Mutating a nanobody against a Halobacteriales DUF7344 protein

The target is a DUF7344 domain-containing protein from Halobacteriales: MERPPASATMDLSLEDALDCLSNKRRRHTIDIVDASDEPLSLSAVAERVAARQYDVDRDAVTGKQRKAVYTGLYQAHMGKLTAVDAVAFDERAKVLEPAENTAGLAHTLRWLRTQFSGGQRERPRP

The starting nanobody, numbered sequentially rather than by an antibody scheme, is: QVQLQESGGGLVQPGGSLRLSCAASGLTLGDDLVSWYRQAPGKERELVATTLSALGVIQYADSVKGRFTISRDNAKNTVSLQMNSLKPEDTAVYYCNLNDNNDDYDERYWGQGTQVTVSS

Every structure here, and the effect of every mutation, is computed rather than measured.

The first mutant combines Q59L and D106I. In the starting design, which is the initial incumbent, Gln59 of CDR2 rests against the target's Leu14, and Asp106 of CDR3 forms salt bridges with the target's Arg26 and Lys80. Predicted binding is greatly reduced, and the nanobody can no longer be placed reliably on the target. Isoleucine cannot pair with those positive charges, which is a plausible cause, though Q59L may share the blame.

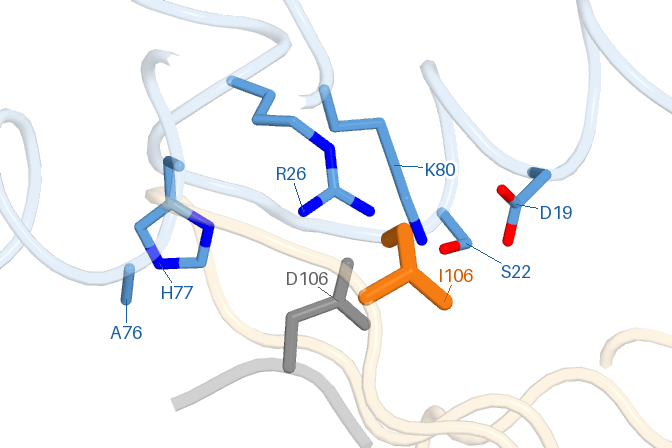
D106I is overlaid on the incumbent's pose, with the old side chain in gray, the new one in orange, and target residues including Asp19, Arg26 and Lys80 in blue. In every panel, a dashed line is a polar contact in that particular model; only those that persist from model to model count as bonds in the text.

D103R reverses a charge in CDR3. Asp103 lies against the target's Arg25 and forms a salt bridge with it, hydrogen bonds to Gln53, and makes backbone hydrogen bonds with Arg25 and His77. This mutant ranks far lower, with no dependable binding pose. An arginine probably turns the attraction to Arg25 into repulsion, and its length may disrupt the surrounding hydrogen bonds.

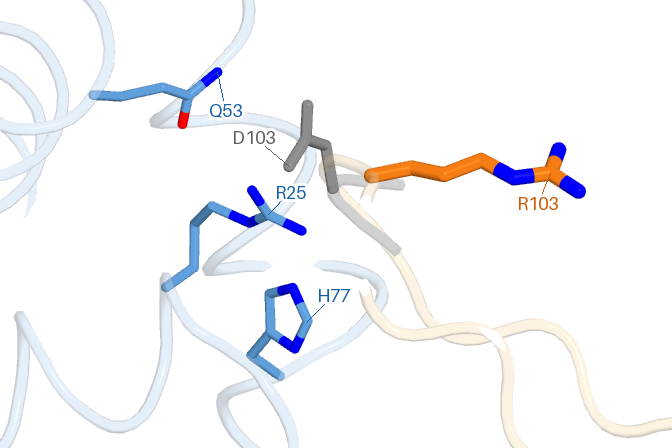
D103R is shown with the target's Arg25, Gln53 and His77.

In CDR1, L33T replaces a leucine that sits against the target's Leu18, Asp19 and Ser22, all helical residues. The result is a much poorer predicted binder whose position on the target is uncertain. Threonine is shorter and more polar than leucine, so it likely cannot cover the same stretch of helix.

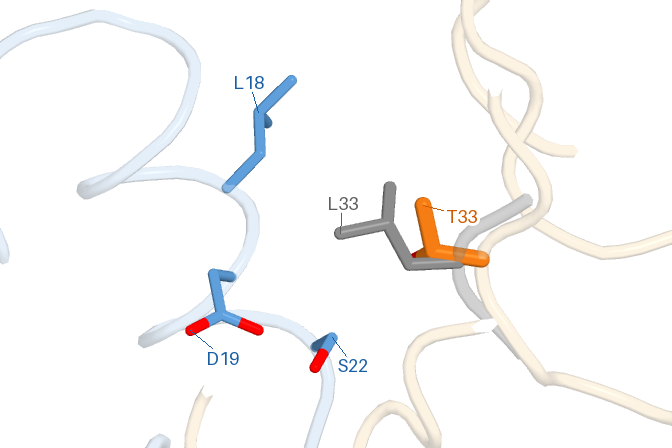
L33T is overlaid on the incumbent's pose beside the target's Leu18, Asp19 and Ser22.

The next mutant carries two CDR3 mutations, Y105V and R108E. Tyr105 only grazes the target's Ala76 and His77, while Arg108 forms salt bridges with the target's Glu15 and Asp19. Together the mutations are predicted to weaken binding severely, and no convincing complex emerges. A glutamate facing two acidic residues could well be repelled, but that effect cannot be separated from the loss of the tyrosine ring.

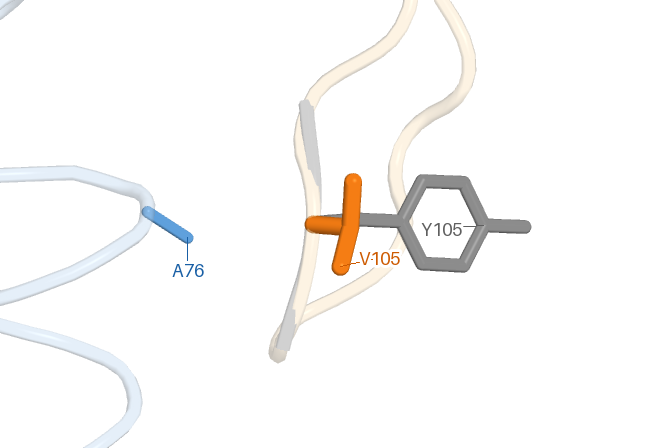
Y105V is overlaid on the incumbent's pose near the target's Ala76.

N99R changes a CDR3 asparagine that hydrogen bonds to the target's Asp19. Predicted binding falls steeply, leaving no trustworthy pose to inspect. Arginine complements aspartate in charge, so the trouble may be its bulk, or the positive charge of the target's nearby Lys80.

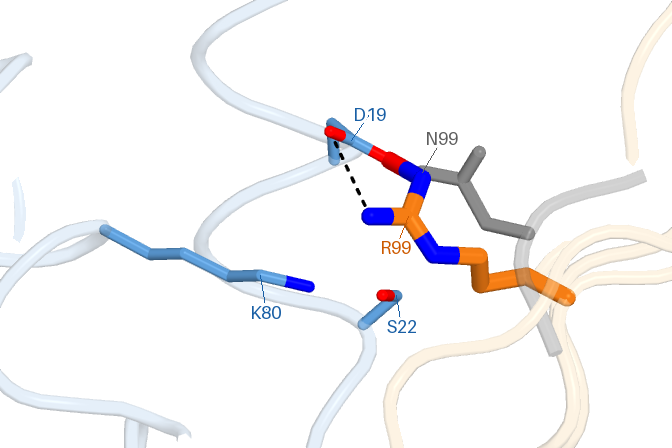
N99R is shown with the target's Asp19, Ser22 and Lys80.

L52V shortens a CDR2 leucine that leans on the target's Ser22. The mutant ranks far below the incumbent, which is still the starting design, and its binding pose is unresolved. Valine is also hydrophobic, but it is a carbon smaller and branches closer to the backbone, which suggests that reach and shape matter here.

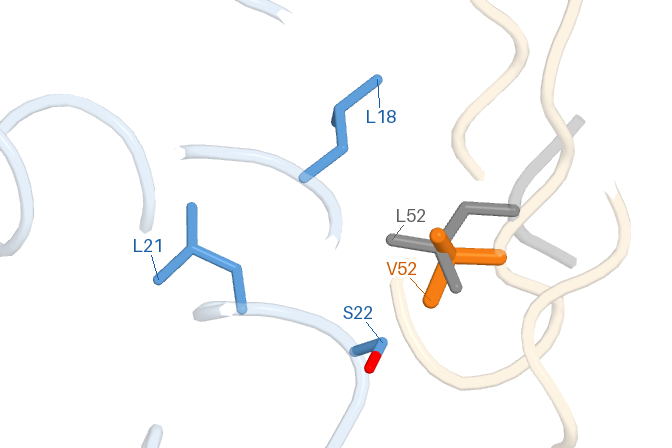
L52V is shown with the target's Leu18, Leu21 and Ser22.

G56R and D100Y are made together. Gly56 in CDR2 just brushes the target's Phe116, and Asp100 in CDR3 has no consistent contact with the target. Predicted binding is improved, and this mutant becomes the incumbent, carrying both mutations forward. Arg56 now lies against Phe116, while Tyr100 still finds no steady partner. Elsewhere, the nanobody's Asp104 gains a backbone hydrogen bond to the target's His77. The nanobody also gives up Leu33's packing against Asp19, a hydrogen bond from Asn101 to Ser22, and Arg108's salt bridge to Glu15. Arginine's long side chain may help by covering an aromatic ring that glycine hardly reaches, although an indirect contribution from Tyr100 is possible too.

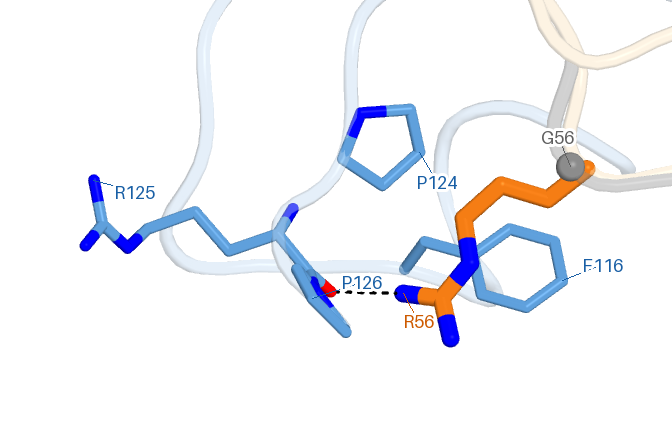
G56R is shown with the target's Phe116, Pro124, Arg125 and Pro126.

On this incumbent, N99R is tried again, now with D104W. Asn99 hydrogen bonds to the target's Asp19, and Asp104 has a salt bridge to the target's Arg25 as well as its backbone hydrogen bond to His77. The pair makes a poorer predicted binder. Arg99 does reach Asp19 and form a salt bridge, but it also comes close to the target's positively charged Lys80. Trp104 trades the aspartate's polar contacts for packing against the target's Ala68, Thr71 and Gly72. Among other shifts, the nanobody's Asp103 gains a salt bridge to Arg25 and its Arg108 loses the one to Asp19. Repulsion from Lys80 or the loss of Asp104's contacts may outweigh the gains, and neither mutation can be singled out.

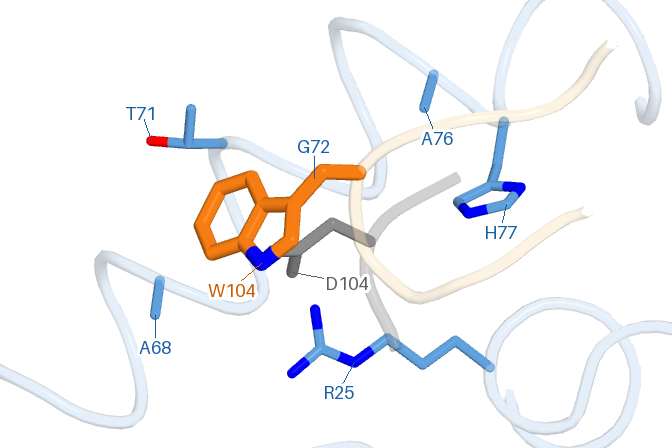
D104W is shown with the target's Arg25, Ala68, Thr71, Gly72, Ala76 and His77.

N101K alters a CDR3 asparagine that nestles against the target's Asn23, hydrogen bonding both to it and to the backbone of Ser22. It is predicted to weaken binding greatly. Lys101 forms a salt bridge with the target's Asp19 and both touches and hydrogen bonds to Ser22, but it abandons Asn23 and ends up near the target's Arg26 and Lys80. The neighboring CDR3 contacts rearrange, with Asp103 and Asp104 losing backbone hydrogen bonds to Arg25 and His77, respectively. Asp19 appears to be a costly partner for a positive charge at this spot, because basic residues sit right beside it.

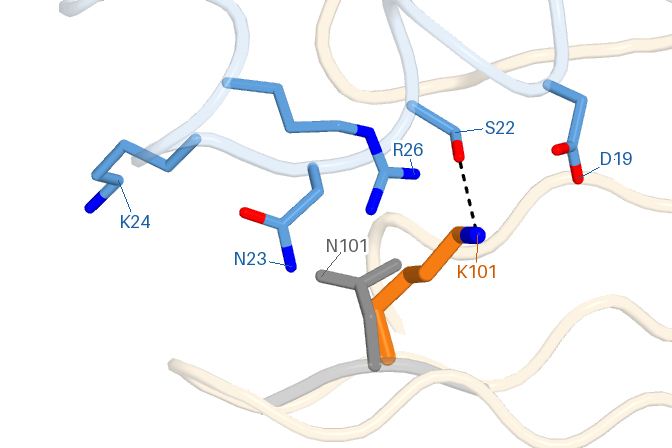
N101K is shown with the target's Asp19, Ser22, Asn23, Lys24 and Arg26.

R56T swaps out the CDR2 arginine that lies against the target's Phe116. The mutant ranks lower, so Arg56 stays. Threonine still contacts Phe116, and the contacts alone do not explain the difference. Since nothing else is mutated, the side chain at position 56 evidently matters, perhaps because a longer one covers more of the ring.

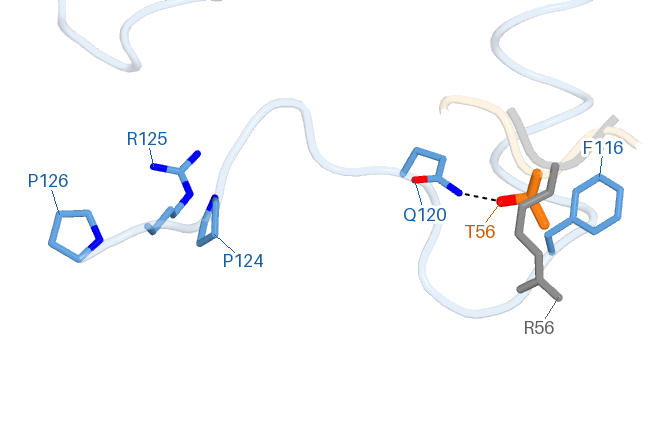
R56T is shown with the target's Phe116, Gln120, Pro124, Arg125 and Pro126.

L33V returns to the CDR1 leucine, which in this incumbent contacts the target's Leu18 and Ser22. Predicted binding is sharply reduced. Valine scarcely reaches either residue, and the nanobody's Asp104 loses its backbone hydrogen bond to His77. Threonine and valine have similar shapes but different polarity, and both fare badly here, so lost reach is the likelier common cause.

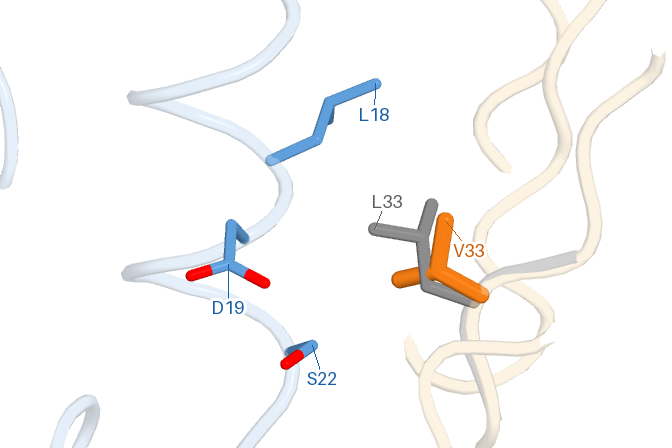
L33V is shown with the target's Leu18, Asp19 and Ser22.

R108T puts a small, neutral residue in place of the CDR3 arginine, which at this point forms a salt bridge with the target's Asp19. This mutant is a better predicted binder and takes over as the incumbent, adding R108T to G56R and D100Y. Thr108 has no lasting contact with the target, but the packing shifts elsewhere. The nanobody's Leu33 and Asn99 settle against Asp19 and its Leu52 against Leu18, while Leu33 leaves Ser22 and the framework's Tyr37 lets go of the target's Glu15. The salt bridge is apparently dispensable, and removing the bulky arginine may let the nanobody sit more comfortably on the helix.

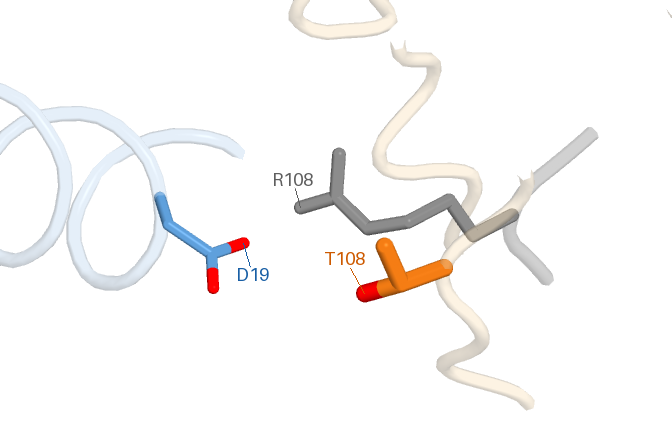
R108T is shown with the target's Asp19.

L33A and L55Q change two leucines at once. Leu33 now contacts the target's Leu18 and Asp19, and Leu55 in CDR2 tucks among the target's Leu21, Arg27, Leu109 and Leu112. The mutant ranks far lower and has no well-defined placement. Alanine is shorter still than the other replacements at position 33, and glutamine brings a polar amide into a mostly hydrophobic patch, so either could account for the drop.

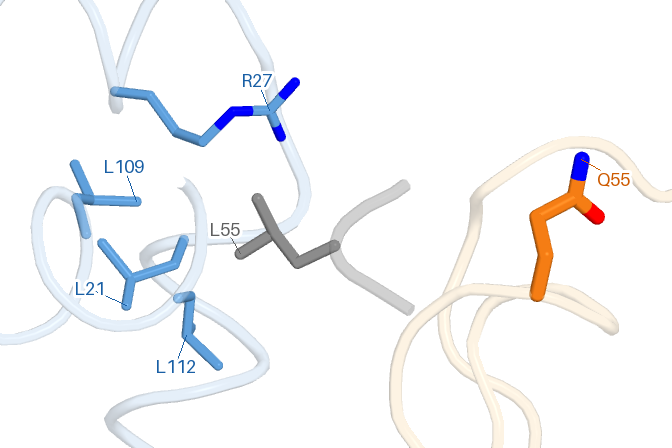
L55Q is overlaid on the incumbent's pose among the target's Leu21, Arg27, Leu109 and Leu112.

Another mutant pairs D31N with L55R. Asp31 in CDR1 makes only glancing contact with the target's Ser22, while Leu55 occupies the leucine-rich patch just described. Predicted binding is much weaker, and the complex cannot be modelled with confidence. L55R is the more likely cause, since it would put a positive charge among leucines and next to the target's Arg27, but D31N is not tested separately.

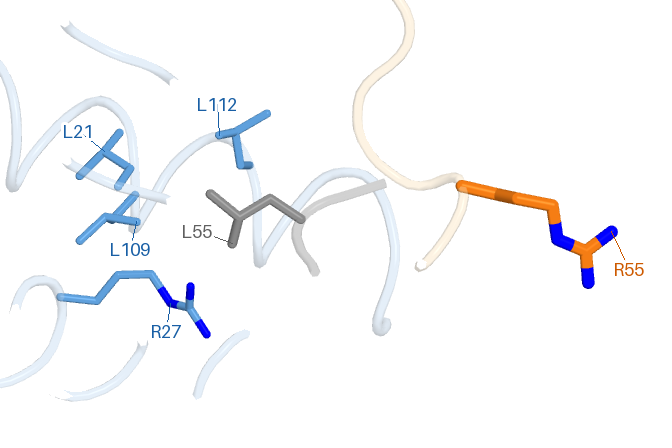
L55R is overlaid on the incumbent's pose among the target's Leu21, Arg27, Leu109 and Leu112.

Y105S removes the aromatic ring from the CDR3 tyrosine that skims the target's Ala76 and His77. The outcome is a far poorer predicted binder. Ser105 keeps only a faint contact with Ala76. The nanobody's Tyr37 regains its hydrogen bond to Glu15, but Leu52 comes away from Leu18, Asn99 no longer rests against Asp19, and Asn102 loses its backbone hydrogen bond to His77. The tyrosine's own light contacts hardly explain so large an effect, and its ring may instead help hold CDR3 in shape.

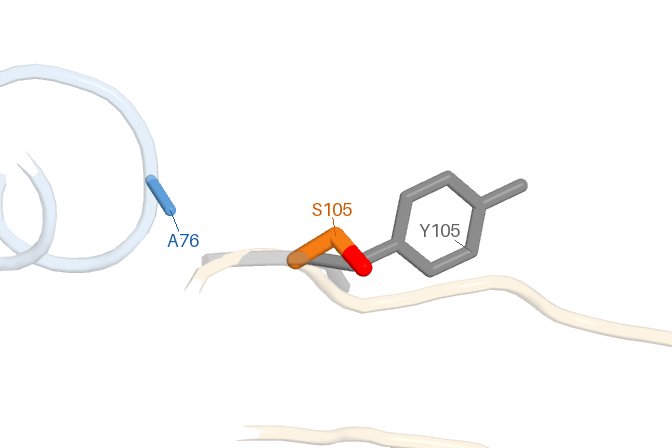
Y105S is shown with the target's Ala76.

The best design overall carries G56R, D100Y and R108T. It ranks far higher than the starting nanobody, although confidence in its predicted interface is only moderate. Its sequence is: QVQLQESGGGLVQPGGSLRLSCAASGLTLGDDLVSWYRQAPGKERELVATTLSALRVIQYADSVKGRFTISRDNAKNTVSLQMNSLKPEDTAVYYCNLNYNNDDYDETYWGQGTQVTVSS

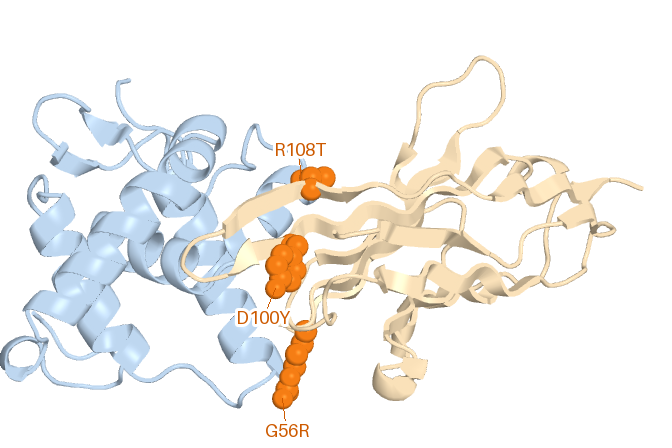
The whole final complex is shown with the target in pale blue, the nanobody in pale orange, and the side chains changed by G56R, D100Y and R108T as orange spheres.

Against this target, the predictions favor a binder with a hydrophobic patch alongside a polar, acidic loop. The nanobody's Leu33, Leu52, Leu55 and Val57 cover the helical surface around the target's Leu18, Leu21, Leu109 and Leu112. Positions 33 and 52 seem to need leucine's reach, since even valine is costly. Position 55 looks best left hydrophobic, though that evidence comes only from double mutants. At position 56, arginine is favored over threonine, and in the final model it both lies against the target's Phe116 and hydrogen bonds to that residue's backbone.

In CDR3, the predictions favor small, neutral hydrogen-bonding residues at positions 99 and 101, where asparagines meet the target's Asp19, Ser22 and Asn23, with Asn102 adding backbone hydrogen bonds to Asn23 and His77. Acidic side chains then answer the target's positive charges: the nanobody's Asp103 pairs with Lys24 and Arg25, Asp104 with Arg25, and Asp106 with Arg26 and Lys80. Of these aspartates, only Asp103 is tested alone. Tyr105 is worth keeping despite its slight contact, whereas position 108 does better with threonine than with a salt-bridging arginine. The changes to avoid, as far as the predictions go, are shortening the interface leucines, stripping the ring from position 105, and placing a positive charge at 99, 101 or 103, even where a salt bridge to the target's Asp19 is within reach.